Student: The target is a C2 domain-containing protein from Panagrolaimus: MPVQVLFYQNSYLSSAQRLSLSIQQATGLQRSGSENNNNGAPSSLVKAVLTFDGKILKKKKTTIKKNCICPIWNEVLTFEVDPRLISKCKMDLIVVDSCGGKILGSANLGENAGHGARIWKEALRGQSKVSRWLPLIAGPASR

The starting minibinder is: MKLSKKQKRELVKGMYALAEEMSDAHIEILKGVPSSEKREEMDRDFNKGMKKMFDAFNEFLKRA

Predicted starting complex, target first:
């Protein structure tokens, strides 16, 4: 039931075609459906899924942080992406409970991501790193 | 005071929406700041404040 948020940093170096995501920490994590006595803190990881034109280009993930509602990863995930494609990419940051593979929440960035598109565009300008606490939205019931 | 499960869900939804609006407004403010050093300082301060807000809200929900 808590607010679940993910802190990350994003930068893009076009000359090296290098997109860097620093997955730093989360807070307020709660196991899906574990509002009762049987809840423990999740053992979580973050999956980063880069998509272009509806197709997954690359997936990467952090290590698992065991039994923690406020894990600290401080892990960098790098992607090689052509500068002509990056502005039309989507990035989904998905926080997963490693026990059972259940999604705790996700943050959507890039093209057509509404508020997340603004964060993405600012990071692509290349003038400075962009850091943000991203709300982790529970997936739609149909997905 | 006790809040229903539904009331808590609505409050969380509102906090997410507020956080997104505040982040968008902060991005617009940063665009008017020419110094990268100043932008990074403002960004650090903004994110620090956002964390405090989330932590306080989650404490409230725990006790509500």
């Amino acid at each position: 039931m808590p607010v679940q948020v993910l802190f990350y940093q994003n930068s893009y170096l076009s000359s090296a075609q290098r997109l860097s995501l620093s997955i730093q920490q989360a807070t307020g994590l709660q196991r899906s459906g574990s509002e009762n006595n049987n809840n423990g803190a999740p053992s979580s990881l973050v999956k980063a899924v880069l998509t272009f034109d509806g197709k997954i280009l690359k997936k990467k993930k952090t290590t698992i942080k065991k039994n923690c509602i406020c894990p600290i990863w401080n892990e960098v995930l790098t992607f090689e992406v052509d500068p002509r494609l990056i502005s039309k990419c989507k990035m989904d940051l998905i926080v997963v409970d490693s026990c059972g593979g259940k999604i705790l929440g996700s943050a959507n960035l890039g093209e057509n991501a509404g508020h997340g598109a603004r964060i993405w565009k600012e990071a692509l300008r290349g003038q400075s790193k962009v850091s943000r606490w991203l709300p982790l939205i529970a997936g739609p019931a149909s997905r | 005071m006790k809040l229903s499960k539904k009331q808590k869900r609505e409050l969380v939804k509102g906090m997410y929406a507020l956080a997104e609006e505040m982040s968008d407004a902060h991005i617009e403010i940063l665009k008017g700041v020419p110094s990268s050093e100043k932008r990074e300082e403002m960004d650090r301060d903004f994110n620090k404040g956002m964390k405090k807000m989330f932590d306080a809200f989650n404490e409230f929900l725990k006790r509500a």

Where do they meet?

Tutor: Binder helix 1 reaches the target's V3, P135 to I137, and helical H115 and R118. Helix 2 lies against target P2, V3 and the strand residues V5, F7 and S131 to W133. Every structure and effect here is predicted, and none is measured. Each step mutates the running best binder, initially this one.

Student: True or false: G32H with F54L would cost the binder some binding.

Tutor: True, predicted binding is lost. Position 32 makes no steady contact either way. F54 covers target V3, V5 and W133, while leucine reaches only V5, probably too small for this hydrophobic patch.

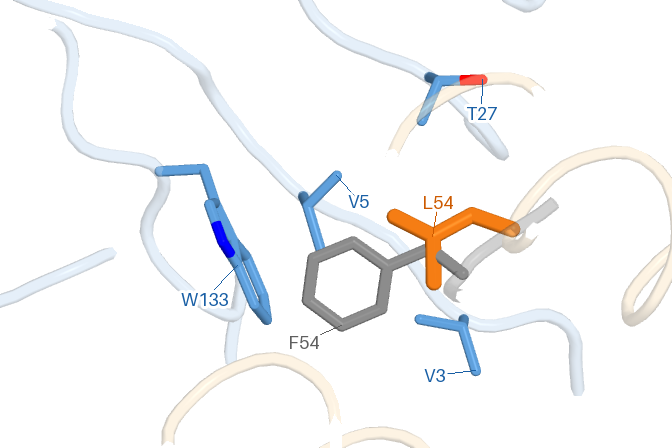
F54L near target V3, V5 and W133, with the old side chain gray, the new orange and target residues blue. These views use one predicted model apiece and draw its polar contacts as dashes; the text counts only contacts that most of the models share.

Student: Does Y16R with G32K strengthen binding?

Tutor: Yes, in the prediction, and this becomes the running best. Arginine keeps tyrosine's contact with target P135 and hydrogen bond to the L136 backbone, but loses V3, Q4 and I137. K32 has no steady partner, while helix 2 gains contacts at target S128 and K129. Neither mutation can be credited alone.

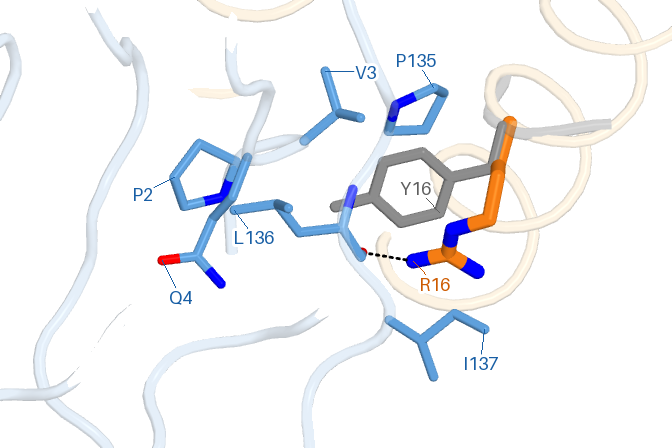
Y16R near target V3, P135 and L136.

Student: Is the S36Y, E40L variant going to bind worse?

Tutor: No, about equally by prediction, so it isn't kept. Position 36 moves from target S128 to Q127. L40 rests on target K129 but cannot make glutamate's hydrogen bond to its backbone. These peripheral contacts seem exchangeable.

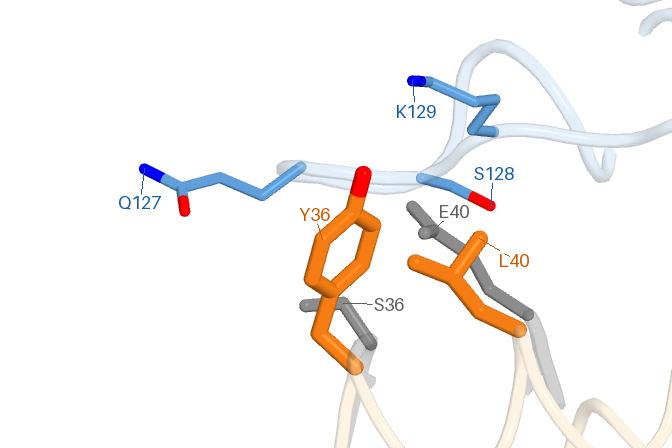
S36Y and E40L near target Q127, S128 and K129.

Student: What consequence do F46E and K51W have?

Tutor: Predicted binding becomes much weaker. W51 leaves target W133 for F7 and Q25 to T27. F46 only grazes target R132, whereas E46 lies against W133. A charge beside that ring may be costly, as may removing a phenylalanine that could support the binder's fold.

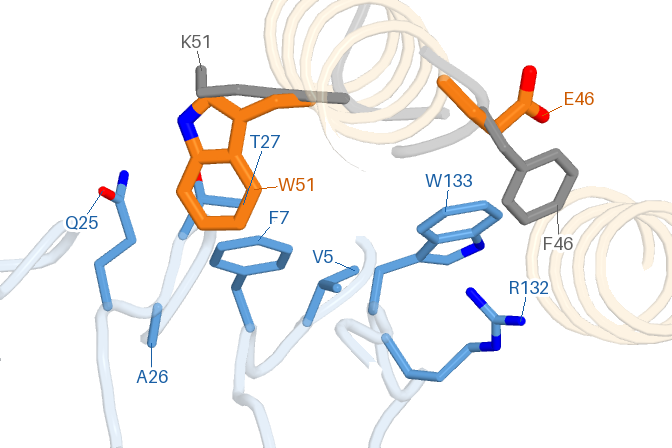
K51W and F46E near target F7, T27 and W133.

Student: Judge the I27V, L61Y variant: does binding drop?

Tutor: Yes, the modelled binding drops. I27 touches target R118, I119 and E122, but the shorter valine keeps only E122. Y61 improves on leucine's glancing contact with target M1 and P2, adding a hydrogen bond to the M1 backbone, apparently without compensating.

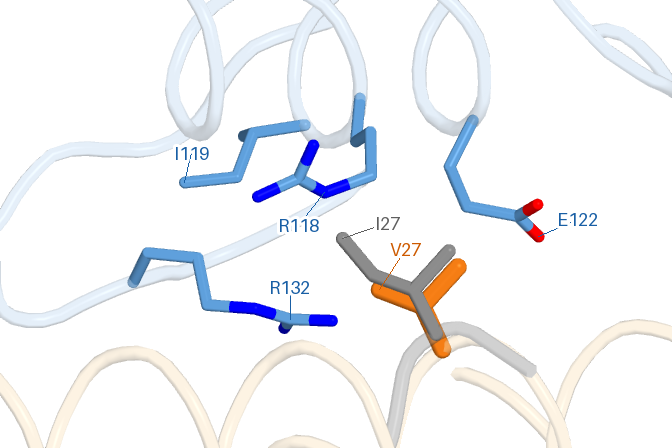
I27V near target R118, I119 and E122.

Student: True or false: I27V with D55E would cost some binding.

Tutor: True, the prediction shows a loss. V27 now merely brushes target E122 and R132, and position 55 grazes target T27 with either acid. Two losses sharing I27V suggest that isoleucine's extra reach matters.

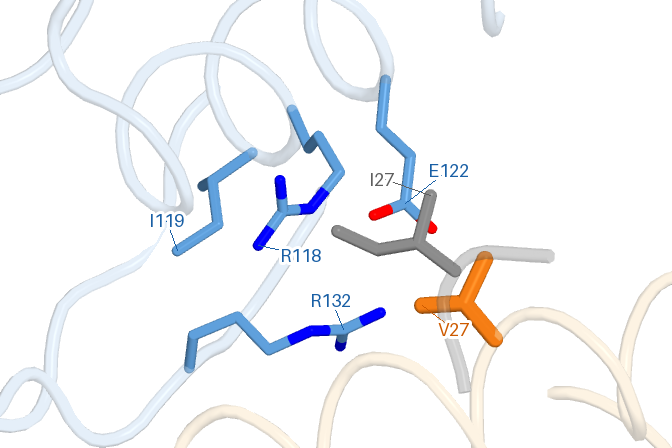
I27V near target R118, I119, E122 and R132.

Student: Does S23R with E40Q strengthen binding?

Tutor: No, predicted binding is far weaker, with no reliable placement on the target. S23 hydrogen-bonds to target R132, so an arginine there might crowd and repel it. Position 40 has already tolerated leucine, which makes S23R the likelier cause.

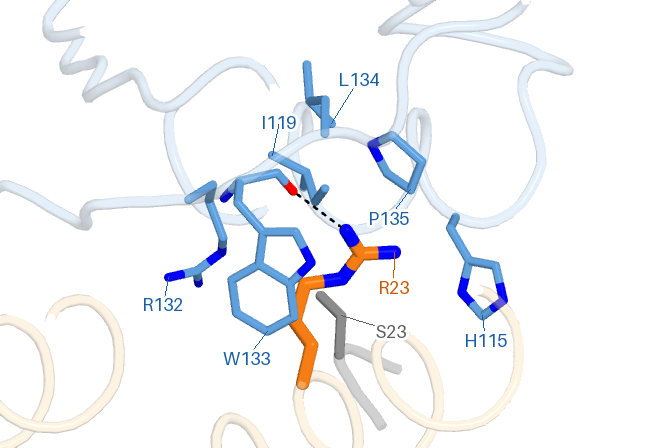
S23R near target H115, R132 and W133.

Student: Is the L30R, D43G variant going to bind worse?

Tutor: Yes, worse in the model. R30 reaches target V130, where leucine only skims nearby side chains. Glycine removes D43's salt bridge to target R132 and its hydrogen bond to the S131 backbone, and may also loosen the helix.

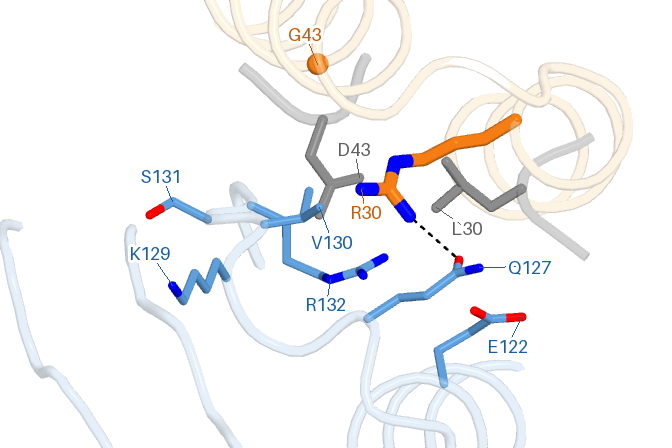
L30R and D43G near target V130, S131 and R132.

Student: What consequence do D24Y and L61I have?

Tutor: Binding is expected to become much weaker. Y24 lies against target H115 and R118 but lacks aspartate's hydrogen bond to H115, while I61 touches target M1. Losing an acid beside this basic patch is a plausible cause.

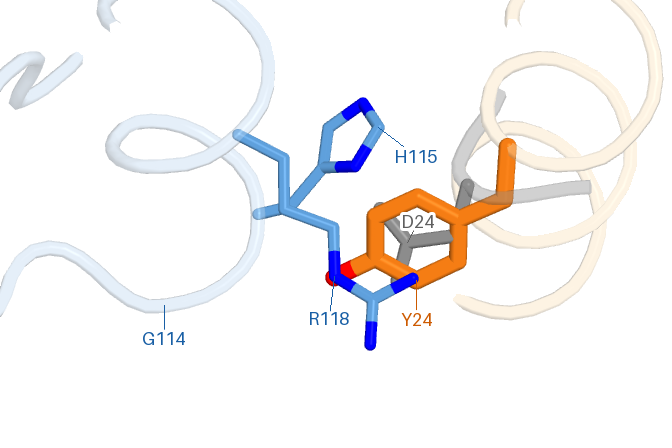
D24Y near target H115 and R118.

Student: Judge the E20K, N58Y variant: does binding drop?

Tutor: Yes, predicted binding drops sharply, and no trustworthy pose emerges. E20K reverses a charge beside target H115. N58Y replaces a compact amide that touches target P2 and hydrogen-bonds to the V3 backbone. Either could be responsible.

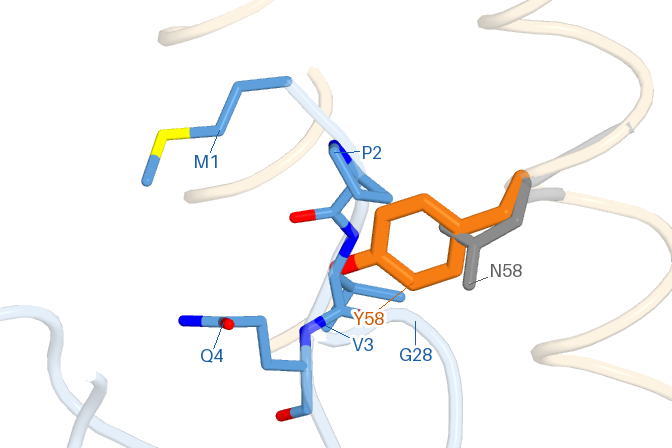
N58Y, laid onto the earlier design's pose, near target P2 and V3.

Student: True or false: R16M with N58F would cost some binding.

Tutor: True, a large loss is predicted, and the docking is uncertain. Neither new side chain can reproduce the old hydrogen bond, from R16 to the target's L136 backbone or from N58 to its V3 backbone.

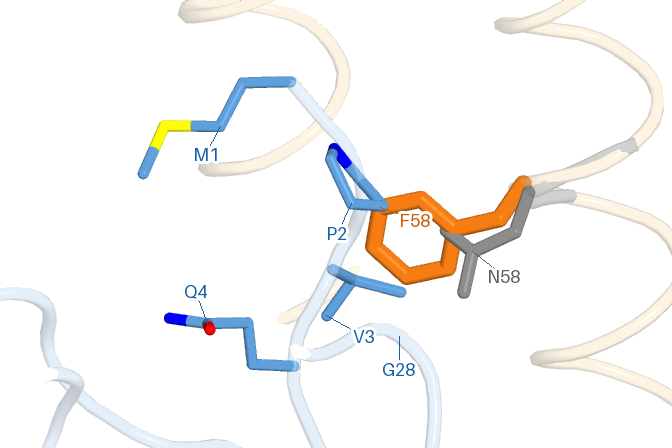
N58F, laid onto the earlier design's pose, near target P2 and V3.

Student: Does D24H with N58Y strengthen binding?

Tutor: No, modelled binding gets much weaker, again without a dependable pose. Histidine removes the acid beside target H115 and R118. Still, an aromatic at 58 recurs in these poseless variants, suggesting a ring fits poorly by target P2 and V3.

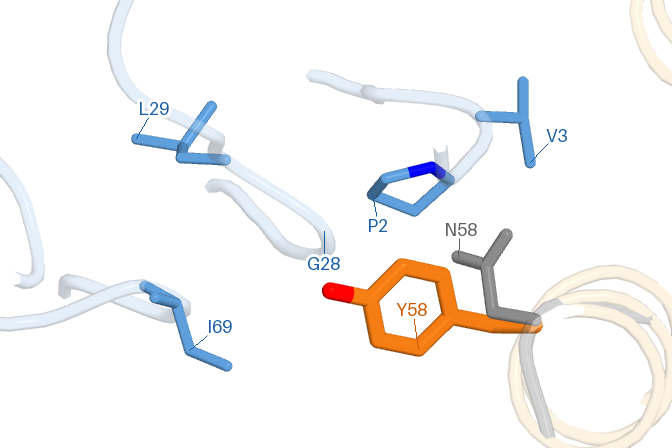
N58Y, laid onto the earlier design's pose, near target P2, V3 and G28.

Student: Is the R16W, K51Y variant going to bind worse?

Tutor: Yes, it is predicted to, and the binder shifts. W16 spreads over target V3, V5, L134 and P135 but loses the L136 hydrogen bond. Y51 keeps target W133 and adds T27, while binder D24 loses its bond to H115. Extra packing may not repay the lost polar contacts.

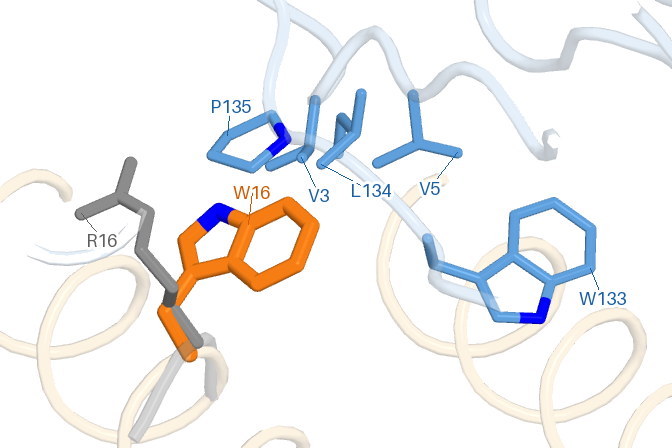
R16W near target V3, V5 and P135, with the old binder laid onto the new pose.

Student: What consequence do S23Q and L61M have?

Tutor: Predicted binding becomes much stronger, making this the running best. Serine bonds to target R132, whereas the longer glutamine lies against W133 and hydrogen-bonds to its backbone. Binder D24 gains a salt bridge to R132, though I27 loses R118 and I119. M61 only skims target M1, so S23Q probably contributes more, but it isn't tested alone.

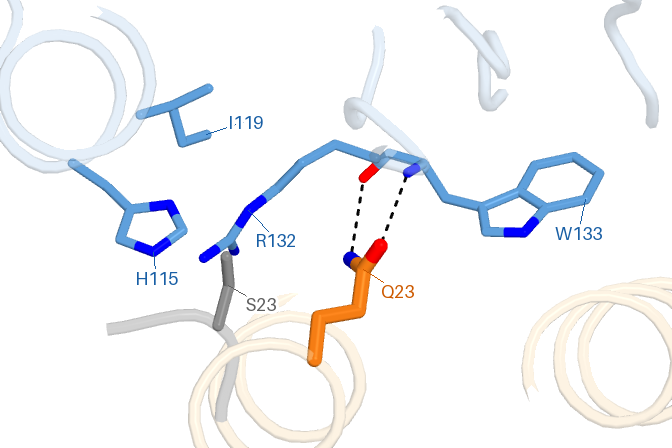
S23Q near target R132 and W133.

Student: Judge the Q23D, N58Y variant: does binding drop?

Tutor: Yes, steeply in the prediction, and the pose moves. D23 gives up target W133 for H115 and a salt bridge to R132, which binder D24 loses. Y58 keeps target P2 but not the V3 bond. Losing both backbone hydrogen bonds may explain it.

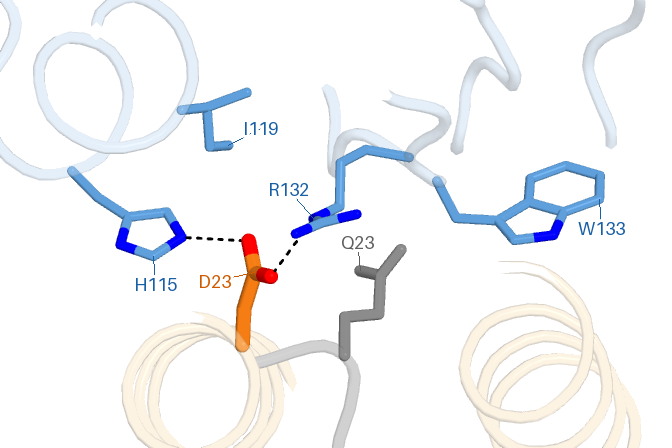
Q23D near target H115, R132 and W133.

Student: True or false: Q23F with N47I would cost some binding.

Tutor: True, much of the predicted binding is lost, and no convincing complex forms. Q23 and N47 both hydrogen-bond to target W133, and N47 also touches F7. Their hydrophobic replacements cannot supply those bonds.

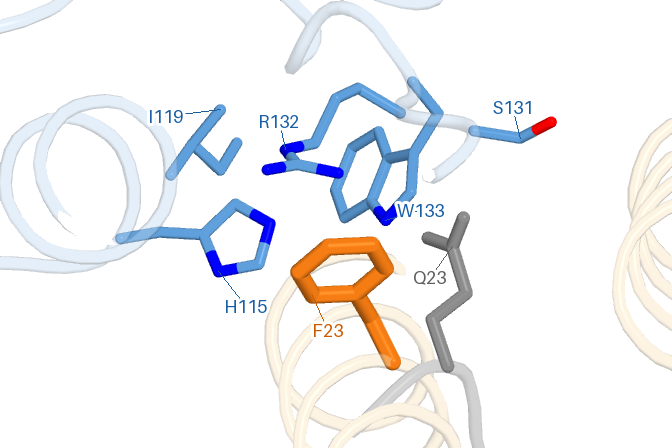
Q23F near target R132 and W133.

Student: Does R9K with F54M strengthen binding?

Tutor: No, computed binding gets far weaker and the binder shifts. K9 loses arginine's contact with target M1. M54 keeps target V5 and gains V3 but leaves W133, as leucine does, hinting that ring-to-ring contact matters.

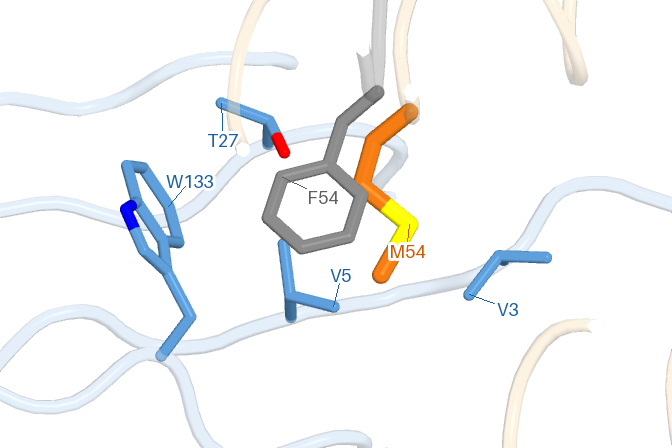
F54M near target V3, V5 and W133.

Student: Is the F54Y, F57I variant going to bind worse?

Tutor: Yes, far worse by prediction. Y54 keeps target V5 and W133 and adds V3, so its contacts don't explain the loss. I57 retains little of phenylalanine's contact with V3. That gap, or tyrosine's hydroxyl in a greasy patch, could be the cause.

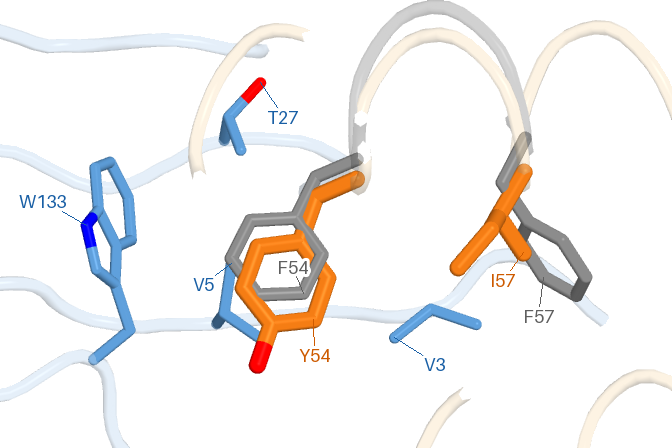
F54Y and F57I near target V3, V5 and W133.

Student: Which design is best overall?

Tutor: The one carrying Y16R, G32K, S23Q and L61M. It has a confidently modelled interface and is predicted to bind far better than the start: MKLSKKQKRELVKGMRALAEEMQDAHIEILKKVPSSEKREEMDRDFNKGMKKMFDAFNEFMKRA

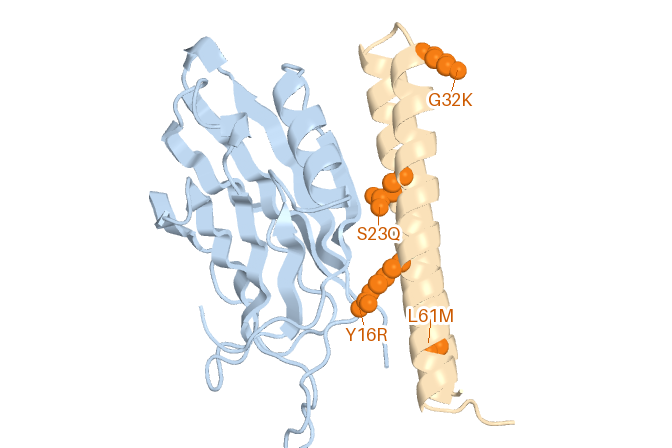
The final complex, with the target pale blue, the binder pale orange and side chains that differ from the start as orange spheres.

Student: So what does this target want from a binder?

Tutor: The predictions favor hydrophobic packing bordered by well-placed polar groups. Binder F54 and F57 cover target V3, V5 and W133, with M50 and K51 also against W133. Amides at binder 23 and 47 hydrogen-bond to W133, while N58 and R16 bond to the target backbone at V3 and L136. An acid at 24 pairs with target R118 and R132, D43 bonds to S131, and E20 sits against H115. Binder positions 36 and 40 look tolerant.

Since the mutations come in pairs, individual blame is inferred. With that caution, the predictions favor avoiding aromatics at 58 or 51, charged or aromatic residues at 23, valine at 27, loss of the acids at 24 and 43, and replacement of the phenylalanines at 54 and 57.